How does an antibody grip a surface where exposed aromatic rings lie among acidic and basic side chains? Covering the rings takes nonpolar contact, yet any charge buried along the way needs a partner, as does any backbone group taken out of water. That is the problem posed by the strands and loops of this site, on a plastocyanin/azurin family copper-binding protein from Pseudomonadota.

The target sequence is MLNKSITIFIAFLLSLSASANEMANVSIKKFEFIPKEITVKKGTKIRWTNNEKRQYHNVWFEEQGVPEPDYFFPEEYFEMEFNEVGTFPYRCGPHPKMTGVVIVTD

The starting antibody Fv is VH: EVQLVESGGGLVQPGGSLRLSCAASGFTEGGGRMNWVRQAPGKGLEWVANIYGKESTTYYVDSVRGRFTISRDNAKNSLYLQMNSLRAEDTAVYYCARIERGVIYGETTEKTYWGQGTLVTVSS VL: DIQMTQSPSTLSASVGDRVTITCRASQSGISRYAWYQQKPRKAPKLLIYKASTLQSGVPSRFSGSGSGTEFTLTISSLQPDDFATYYCQQSNIDGITFGGGTKVEIK

Predicted complex (target, then binder):
């Protein structure tokens, strides 16, 4: 119980800290989403910022059946509000090895 | 309220130099794609240069390449244009412009911010 | 460099007229297109971005259309406040190019 309770409390505390700002951030650099995995509370808005020197990207939740979104350039961003609990993998459209995941909790 | 304010314009002889400044205030995040755009008297808009990214990536219109240098200080929220070897055809109002673009839930949004301009006159 | 060819350079019109301004890009690619309005001694004002999306606070009589290399700005019924100079703008990862401008004057 103590080891499982500690893990649960740490994950809950990290989740609550992210949700306390109502905005979470993911950086894009060197063809990576940083962090690759992010956990947020339901209702959180996430902003992906393109921090590349010279490369456009997008954030495509392909498994959700949505169309590939527009690209954004360095110093531009993609934003999305997450209002449903679940696990949402995503990728960059032109760069299929650039992957990430959003985990939404209550 | 967001604001861009240019300064440093004036009268200068051909071959001279000027340094333009643009002070940015009211933005929640520093950086963004920053631009200089000029307009000669009675003429259209001409983009001059931009700067973006933490590594300060820069691009210039061909007519100023090698003579003008764009730079910025993100800690001071300031944008600069060093203009060397000035020519009569560089006479213009110089605008500072910030372009913020985002994709929100698959839809592109755009906000643009312009200063009031500063006049540069290159004349004997 | 991408070039933007804007026409006409000057247009005389009356209040209530439909006005159309055309812009052609020298090449296509991953680019964005916008329309600006400028009045004398004022900074340009964004009207339309992403070729056809109306900026907040811009009257619905303004519309944009086009794809590829040809783009249009339409004012469905010209109003007194609309006498100004209009510029198309292309942007890409490298930079920005403006069209030469269209001055809309009262007939």
């Amino acid at each position: 119980m103590l080891n499982k309770s500690i893990t649960i409390f740490i994950a809950f505390l990290l989740s609550l800290s992210a949700s306390a700002n109502e905005m979470a951030n993911v950086s894009i650099k060197k063809f990576e989403f940083i962090p690759k995995e992010i956990t947020v509370k339901k209702g959180t808005k996430i902003r992906w910022t393109n921090n590349e020197k010279r490369q456009y990207h997008n954030v495509w939740f392909e498994e959700q059946g949505v169309p590939e979104p527009d690209y954004f350039f360095p110093e531009e961003y993609f934003e999305m509000e997450f209002n449903e609990v679940g696990t949402f993998p995503y990728r960059c459209g032109p760069h299929p090895k650039m992957t990430g995941v959003v985990i939404v909790t209550d | 309220e967001v604001q861009l304010v240019e300064s440093g314009g004036g009268l200068v002889q051909p071959g001279g130099s000027l340094r333009l400044s643009c002070a940015a205030s009211g933005f929640t995040e520093g950086g963004g794609r920053m631009n200089w755009v000029r307009q000669a008297p009675g003429k259209g808009l001409e983009w001059v240069a931009n700067i973006y990214g933490k590594e300060s990536t820069t691009y210039y219109v061909d007519s100023v390449r090698g003579r003008f240098t764009i730079s910025r200080d993100n800690a001071k929220n300031s944008l600069y244009l060093q203009m060397n070897s000035l020519r009569a055809e560089d006479t213009a109002v110089y605008y500072c412009a910030r372009i913020e673009r985002g994709v929100i839930y698959g839809e592109t949004t755009e906000k643009t911010y312009w200063g009031q301009g500063t006049l540069v006159t290159v004349s004997s | 460099d991408i070039q933007m060819t804007q026409s006409p350079s000057t247009l005389s019109a009356s209040v209530g007229d439909r006005v159309t301004i055309t812009c052609r890009a020298s090449q296509s690619g991953i680019s964005r297109y916008a329309w600006y309005q400028q009045k004398p001694r004022k900074a340009p004002k964004l009207l339309i971005y992403k070729a056809s999306t109306l900026q907040s606070g811009v009257p619905s009589r303004f519309s944009g259309s086009g794809s590829g290399t040809e783009f249009t700005l339409t004012i469905s019924s010209l109003q007194p406040d609309d006498f100004a100079t209009y510029y198309c703008q292309q942007s890409n990862i490298d930079g920005i190019t403006f069209g030469g401008g269209t001055k809309v004057e009262i007939k």

Every structure and outcome here is a computed prediction, and no binding has been measured. Antibody residues carry HC or LC for the heavy or light chain, and unprefixed residues belong to the target. Numbering runs sequentially along each chain.

At the start, CDR-H3 pairs its backbone with target Y77 and E79, CDR-H1 and CDR-H2 meet P74 and E75, and the light chain covers F73 and forms salt bridges to R54, D70 and E76. Each trial alters the incumbent, the best design so far.

What happens with HC Y59->D in CDR-H2 and HC V103->F in CDR-H3? The variant is inferior by the score. HC Y59 had hydrogen-bonded to R54, while HC V103 lay against D70 and F78 and paired its backbone with Y77 and E79. The new complex cannot be placed reliably. A phenyl ring may crowd the paired strands, but either substitution could be responsible.

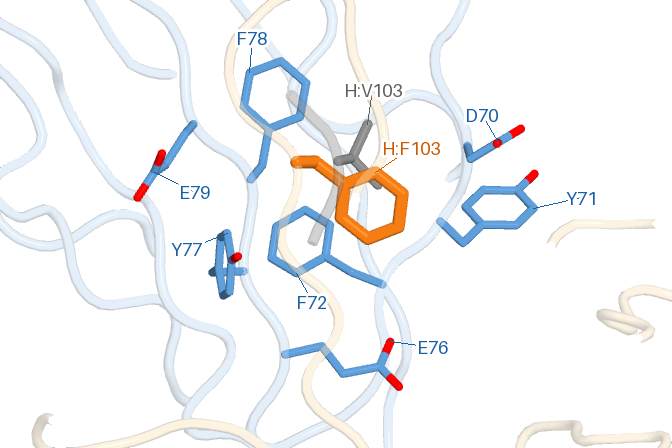
HC V103->F overlaid on the earlier pose near D70, Y77, F78 and E79, with the old side chain gray, the new one orange and target residues blue. Throughout, dashed lines are the polar contacts of just the one model drawn; a bond that most other predictions lack is treated as absent in the text.

How do two CDR-H3 histidines, HC V103->H and HC G106->H, fare? The score rates them inferior. One replaces the valine against F78, the other a glycine that only grazes P69, D70 and F78. Again no dependable pose emerges, so it is only an inference that two polar rings fit poorly here.

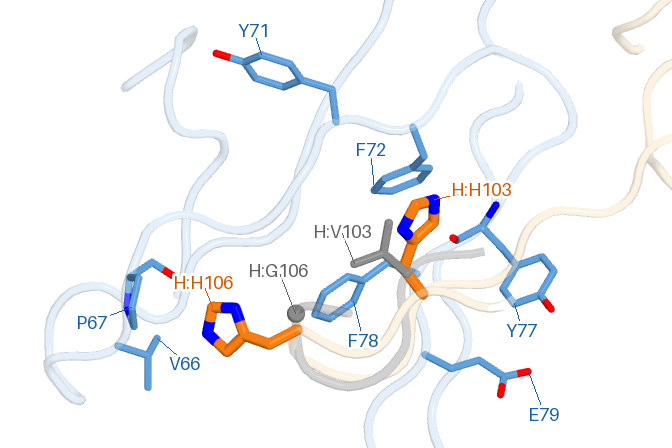
HC V103->H and HC G106->H overlaid on the earlier pose near Y71, F72, Y77 and F78.

What follows from HC I104->H in CDR-H3 with LC K50->T in CDR-L2? The score is about level, and the incumbent stays. The histidine rests on E79, which the isoleucine hardly reached, while the threonine gives up the lysine's salt bridge to D70. HC Y105 loses its backbone bond to E79 but meets F61, and HC E55 gains a bridge to K29. Gains and losses may cancel.

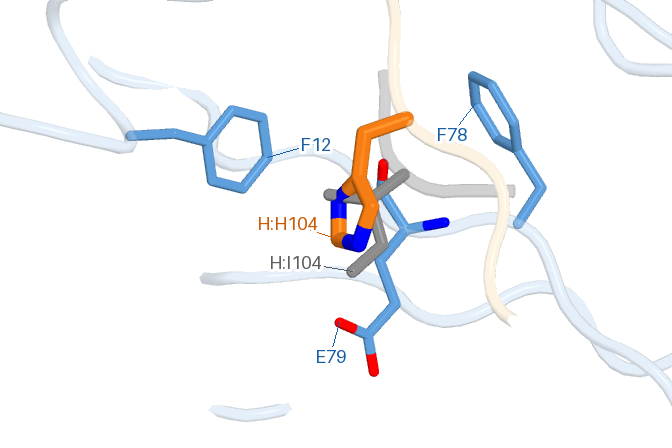
HC I104->H near F12, F78 and E79, with the old binder overlaid on the new pose.

Where do HC R33->P in CDR-H1 and HC G106->V in CDR-H3 leave the design? It is inferior by the score. The arginine had donated a hydrogen bond to the backbone of P74, which proline cannot do, and valine adds bulk where glycine skimmed the target. Both also restrict the backbone, but with no trustworthy pose the cause stays open.

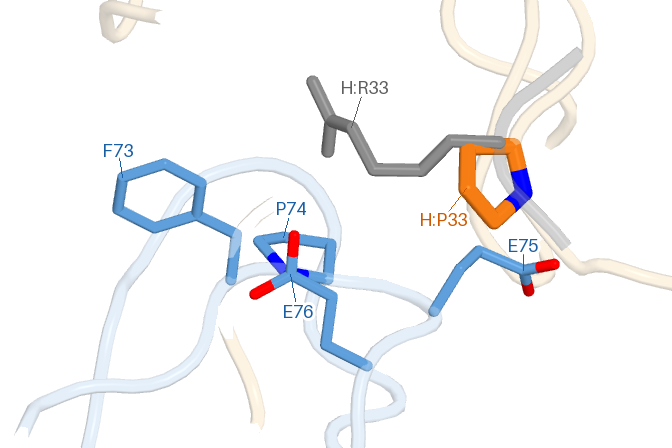
HC R33->P overlaid on the earlier pose near F73, P74, E75 and E76.

What is the effect of HC R101->H in CDR-H3 plus LC I93->E in CDR-L3? The score shows little change, and neither is kept. The histidine still touches E76 but lacks the arginine's salt bridge to it and backbone bond to Y77. The glutamate retains R54 and F73 while releasing Q55 and P74. HC R33 loses its bond to P74 and HC K54 gains one to E75, but the contacts do not explain why so many losses are tolerated.

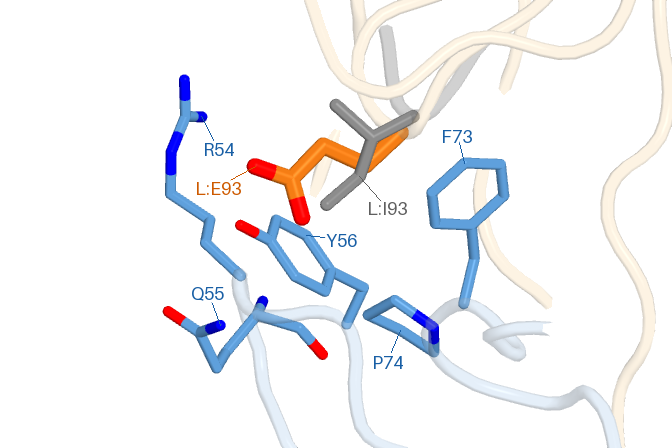
LC I93->E beside R54, Q55, F73 and P74.

What does LC S31->M in CDR-L1 do alone? It proves superior by the score and becomes the incumbent. Serine made no lasting contact, whereas methionine lies across Y56, Y71 and F73. Its flexible, polarizable side chain suits aromatic faces, and covering them is the likely source of the gain. Elsewhere, HC K54, HC E55 and HC Y59 gain contacts while HC G32, HC R33 and HC R101 lose some.

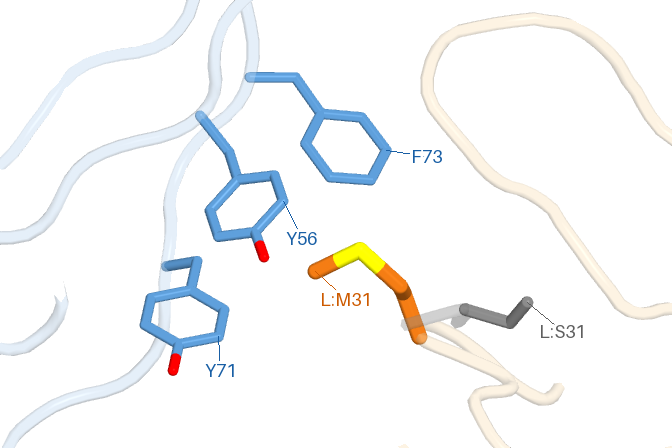
LC S31->M beside Y56, Y71 and F73.

What if HC G31->D in CDR-H1 accompanies LC M31->S? The result is far inferior by the score, and the methionine stays. Serine removes the cover over the three rings, and the pose becomes uncertain. Yet this variant differs from the start only by the aspartate, which casts suspicion on it too. Although HC G31 had no persistent contact, its loop may need glycine's flexibility or dislike an acid near E75.

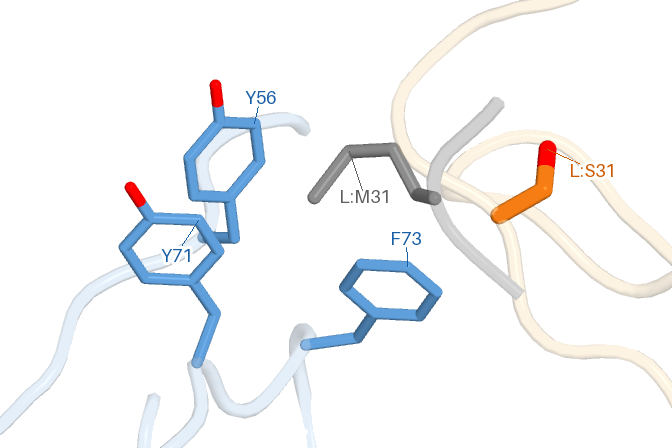
LC M31->S with Y56, Y71 and F73.

How does the design respond to HC T57->E in CDR-H2 and HC G102->Q in CDR-H3? It is superior by the score, and both are carried forward. Threonine merely leaned on K53, and glutamate adds a salt bridge to it. Glutamine rests against Y77, which glycine scarcely met. Either addition could outweigh the loss of the bridge from HC E55 to K29.

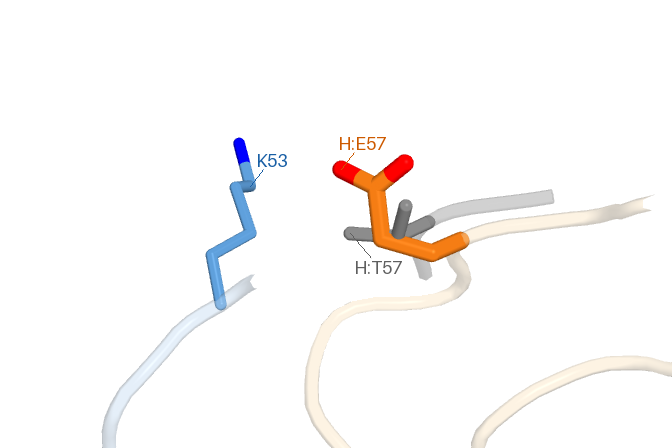
HC T57->E beside K53.

What comes of LC R32->Q in CDR-L1 with LC D94->Y in CDR-L3? By the score, the pair is far inferior. Glutamine keeps the arginine's contact with F73 but loses its salt bridge to E76. Tyrosine finds no stable partner where aspartate had bridged to R54, and HC Y59 and LC I93 lose contacts with R54 and Q55, respectively. Removing two matched charges at once probably explains the drop.

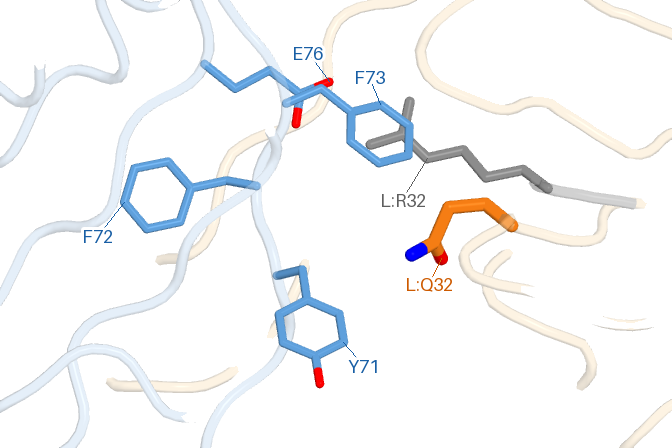
LC R32->Q near Y71, F72, F73 and E76.

How do HC V103->I and HC Y105->A, both in CDR-H3, compare with the incumbent? They are superior by the score and take its place. In this complex valine rested on F78, and isoleucine reaches D70 and F72 as well, keeping the backbone bonds to Y77 and E79. Alanine sheds the tyrosine's contacts with M80 and E81 but retains its backbone bond to E79. A snugger fit is plausible, though the substitutions are not tested separately.

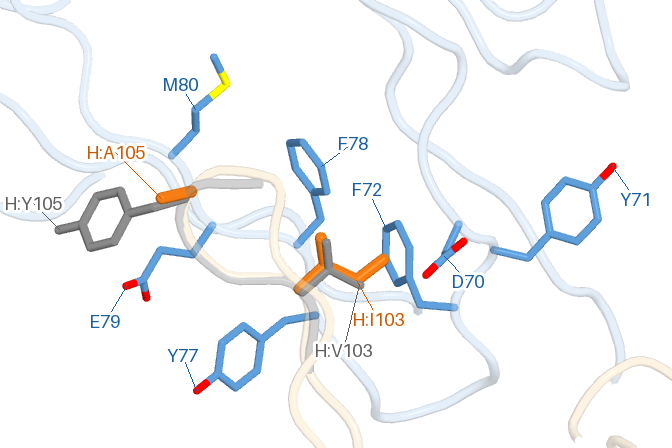
HC V103->I and HC Y105->A near D70, F72, Y77, F78, E79 and M80.

What results from HC G53->P in CDR-H2 together with HC I103->V? The score finds this far inferior. Proline touches E75 but has no amide hydrogen to replace the glycine's backbone bond, and HC G32 and HC K54 lose their bonds to E75 too. Valine keeps the isoleucine's contacts here, and HC R101 and HC T108 each gain one. The dismantled bonds around E75 are therefore the likelier cause.

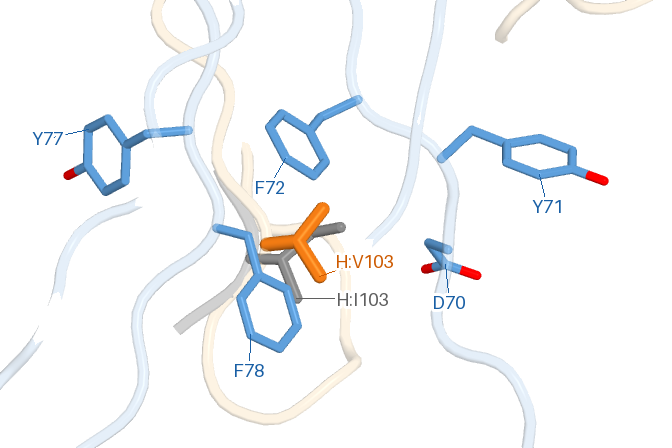
HC I103->V near D70, F72, Y77 and F78.

Where does HC G53->K, combined with LC I93->N, stand? It is inferior by the score. Lysine preserves the backbone bond to E75, but HC G32 loses its own, and HC K54 loses contacts with N51 and E75. Asparagine bonds to the backbone of R54 and keeps F73, giving up the isoleucine's contacts with Q55, Y56 and P74. Since glutamate was tolerated at that position, polarity alone is a weak explanation, and disturbance around E75 may contribute.

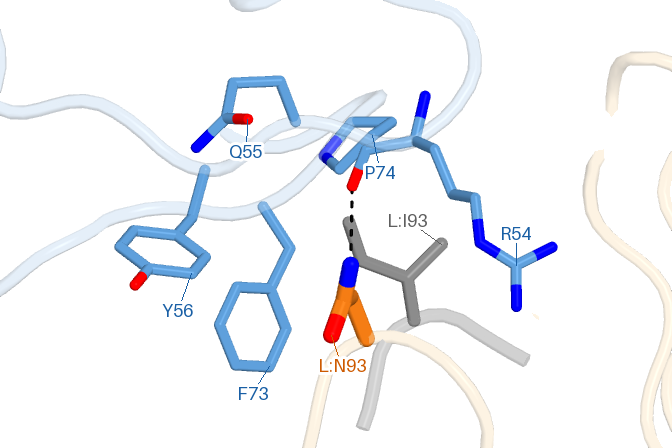
LC I93->N beside R54, Q55, Y56, F73 and P74.

What about HC Y59->D alongside LC I93->L? The score is essentially unchanged, so the incumbent remains. Aspartate trades the tyrosine's hydrogen bond and packing with R54 for a salt bridge. Leucine keeps the isoleucine's contacts except Y56 and adds a backbone bond to R54. New bridges from HC E57 to R54 and HC R101 to E76 bring no net gain. Tolerance of this aspartate points toward HC V103->F as the trouble in the first trial, though the background differs.

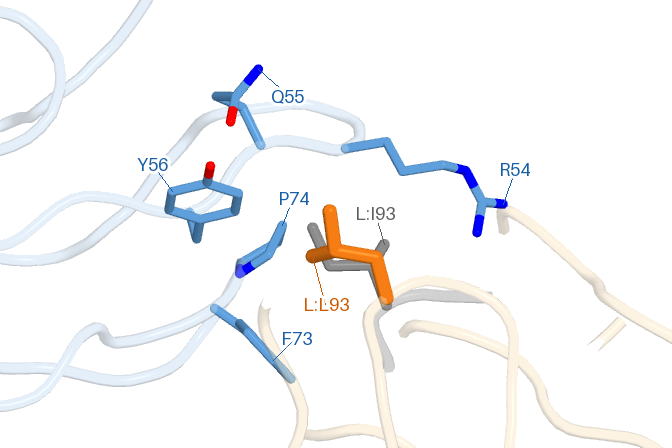
LC I93->L beside R54, Q55, Y56, F73 and P74.

How do HC Y52->W in CDR-H2 and HC R101->K perform? They come out far inferior by the score. Tryptophan adds F73 to the tyrosine's contacts with P74 and E75, and lysine bonds to the backbone of Y71 where arginine had brushed E76. However, HC G32 loses its bond to E75 and HC K54 its bond to N51. The larger ring may displace these neighbours, although the lysine could share the blame.

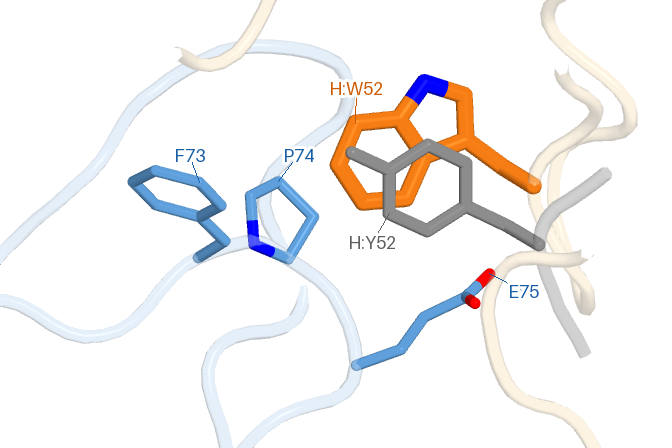
HC Y52->W beside F73, P74 and E75.

What do HC I99->F and HC E100->D, at the base of CDR-H3, bring? The variant is superior by the score and becomes the incumbent. Neither original residue held a target contact, the aspartate makes none, and the phenylalanine only grazes E76. Farther along, HC R101 gains a hydrogen bond to the backbone of Y71, and HC Q102 gains one to Y77. The effect is probably indirect, through the shape of the loop.

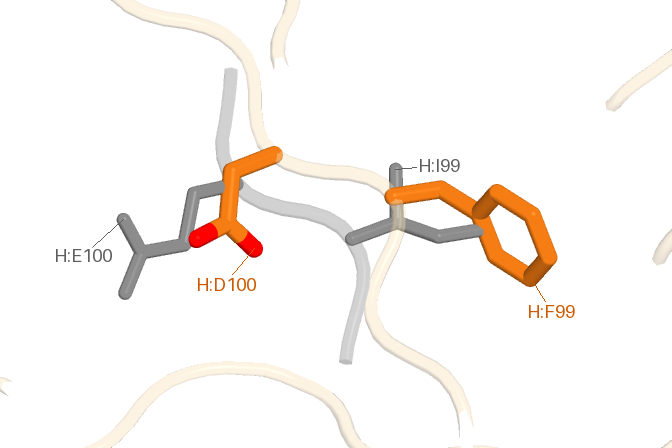
HC I99->F and HC E100->D, with no target residue close enough to be drawn.

What happens when CDR-H3 takes HC A105->P and HC G106->P? The score places the variant as inferior. The first proline meets F78 and M80 but lacks the amide hydrogen of alanine, and the backbone bond to E79 disappears. The second loses the glycine's faint contact with F78 and M80. HC T108 gains packing with D70, but HC I103 loses its backbone bond to Y77, suggesting that the stiffened loop pairs poorly with the strand.

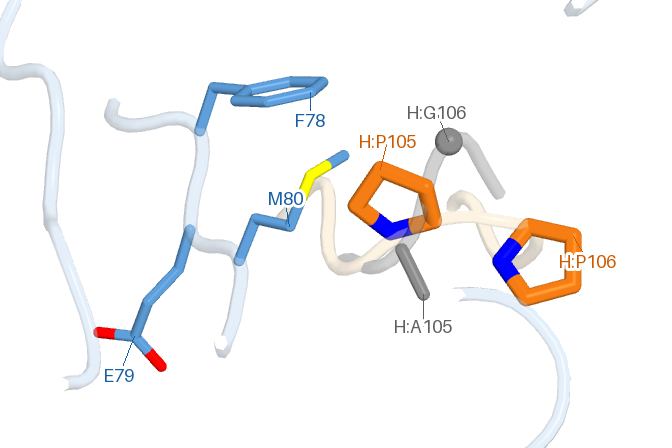
HC A105->P and HC G106->P near F78, E79 and M80.

What is the outcome of HC K54->S in CDR-H2 with HC I103->L? This pair is inferior by the score. Serine keeps the backbone bond to E75 without the lysine's packing, and HC E55 loses K29 and K53. Leucine still touches D70, F72 and F78 but drops the backbone bond to Y77. Isoleucine's branching near the backbone favors an extended strand, which may matter, though both sites lose contacts.

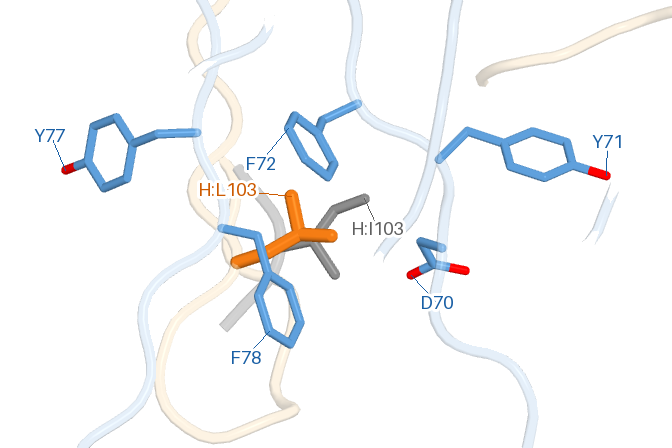
HC I103->L near D70, F72, Y77 and F78.

What does HC R101->K do by itself? It is inferior by the score. Arginine's hydrogen bond to the backbone of Y71 gives way to packing and a salt bridge with D70. Charge is conserved, so the longer reach and multiple donors of arginine may suit this loop better. Histidine was tolerated in an earlier design, so arginine may not be required in every setting.

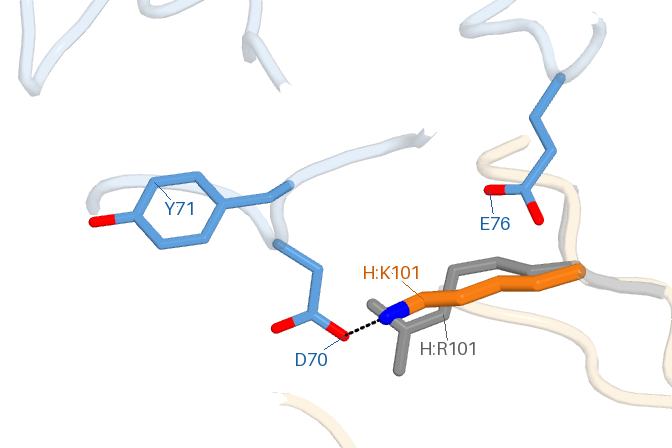
HC R101->K near D70, Y71 and E76.

The best design overall is far superior to the start by the score and has a confidently predicted interface. It carries LC S31->M with HC T57->E, HC I99->F, HC E100->D, HC G102->Q, HC V103->I and HC Y105->A.

Its sequence is VH: EVQLVESGGGLVQPGGSLRLSCAASGFTEGGGRMNWVRQAPGKGLEWVANIYGKESETYYVDSVRGRFTISRDNAKNSLYLQMNSLRAEDTAVYYCARFDRQIIAGETTEKTYWGQGTLVTVSS VL: DIQMTQSPSTLSASVGDRVTITCRASQSGIMRYAWYQQKPRKAPKLLIYKASTLQSGVPSRFSGSGSGTEFTLTISSLQPDDFATYYCQQSNIDGITFGGGTKVEIK

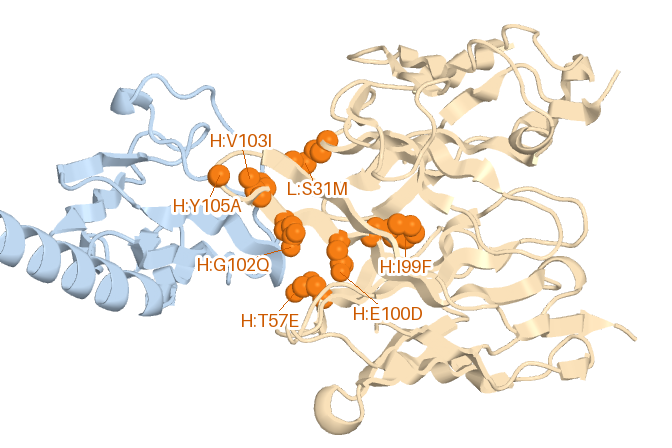
The final complex, with the target pale blue, the binder pale orange and side chains that differ from the start shown as orange spheres.

For this target, the predictions favor a CDR-H3 backbone paired with Y77 and E79, with isoleucine at HC 103 against F72 and F78. Around it they favor arginine at HC 101 reaching the backbone of Y71, glutamine at HC 102 on Y77, and small residues at HC 105 and HC 106. The aromatic patch of Y56, Y71 and F73 suits methionine at LC 31, the one gain traced to a single substitution. E75 is best held by backbone bonds from HC G32, HC G53 and HC K54, with tyrosine at HC 52 alongside. Charges are matched by LC R32 at E76, LC D94 at R54 and HC E57 at K53, while HC 59 and LC 93 allow some variety.

The predictions disfavor prolines that remove backbone donors, rings at HC 103, replacements for the glycines at HC 31, HC 53 and HC 106, lysine at HC 101, and losing the light chain's bridges to E76 and R54 together. Most of these warnings come from paired substitutions, so they apply more firmly to the combinations than to any one residue.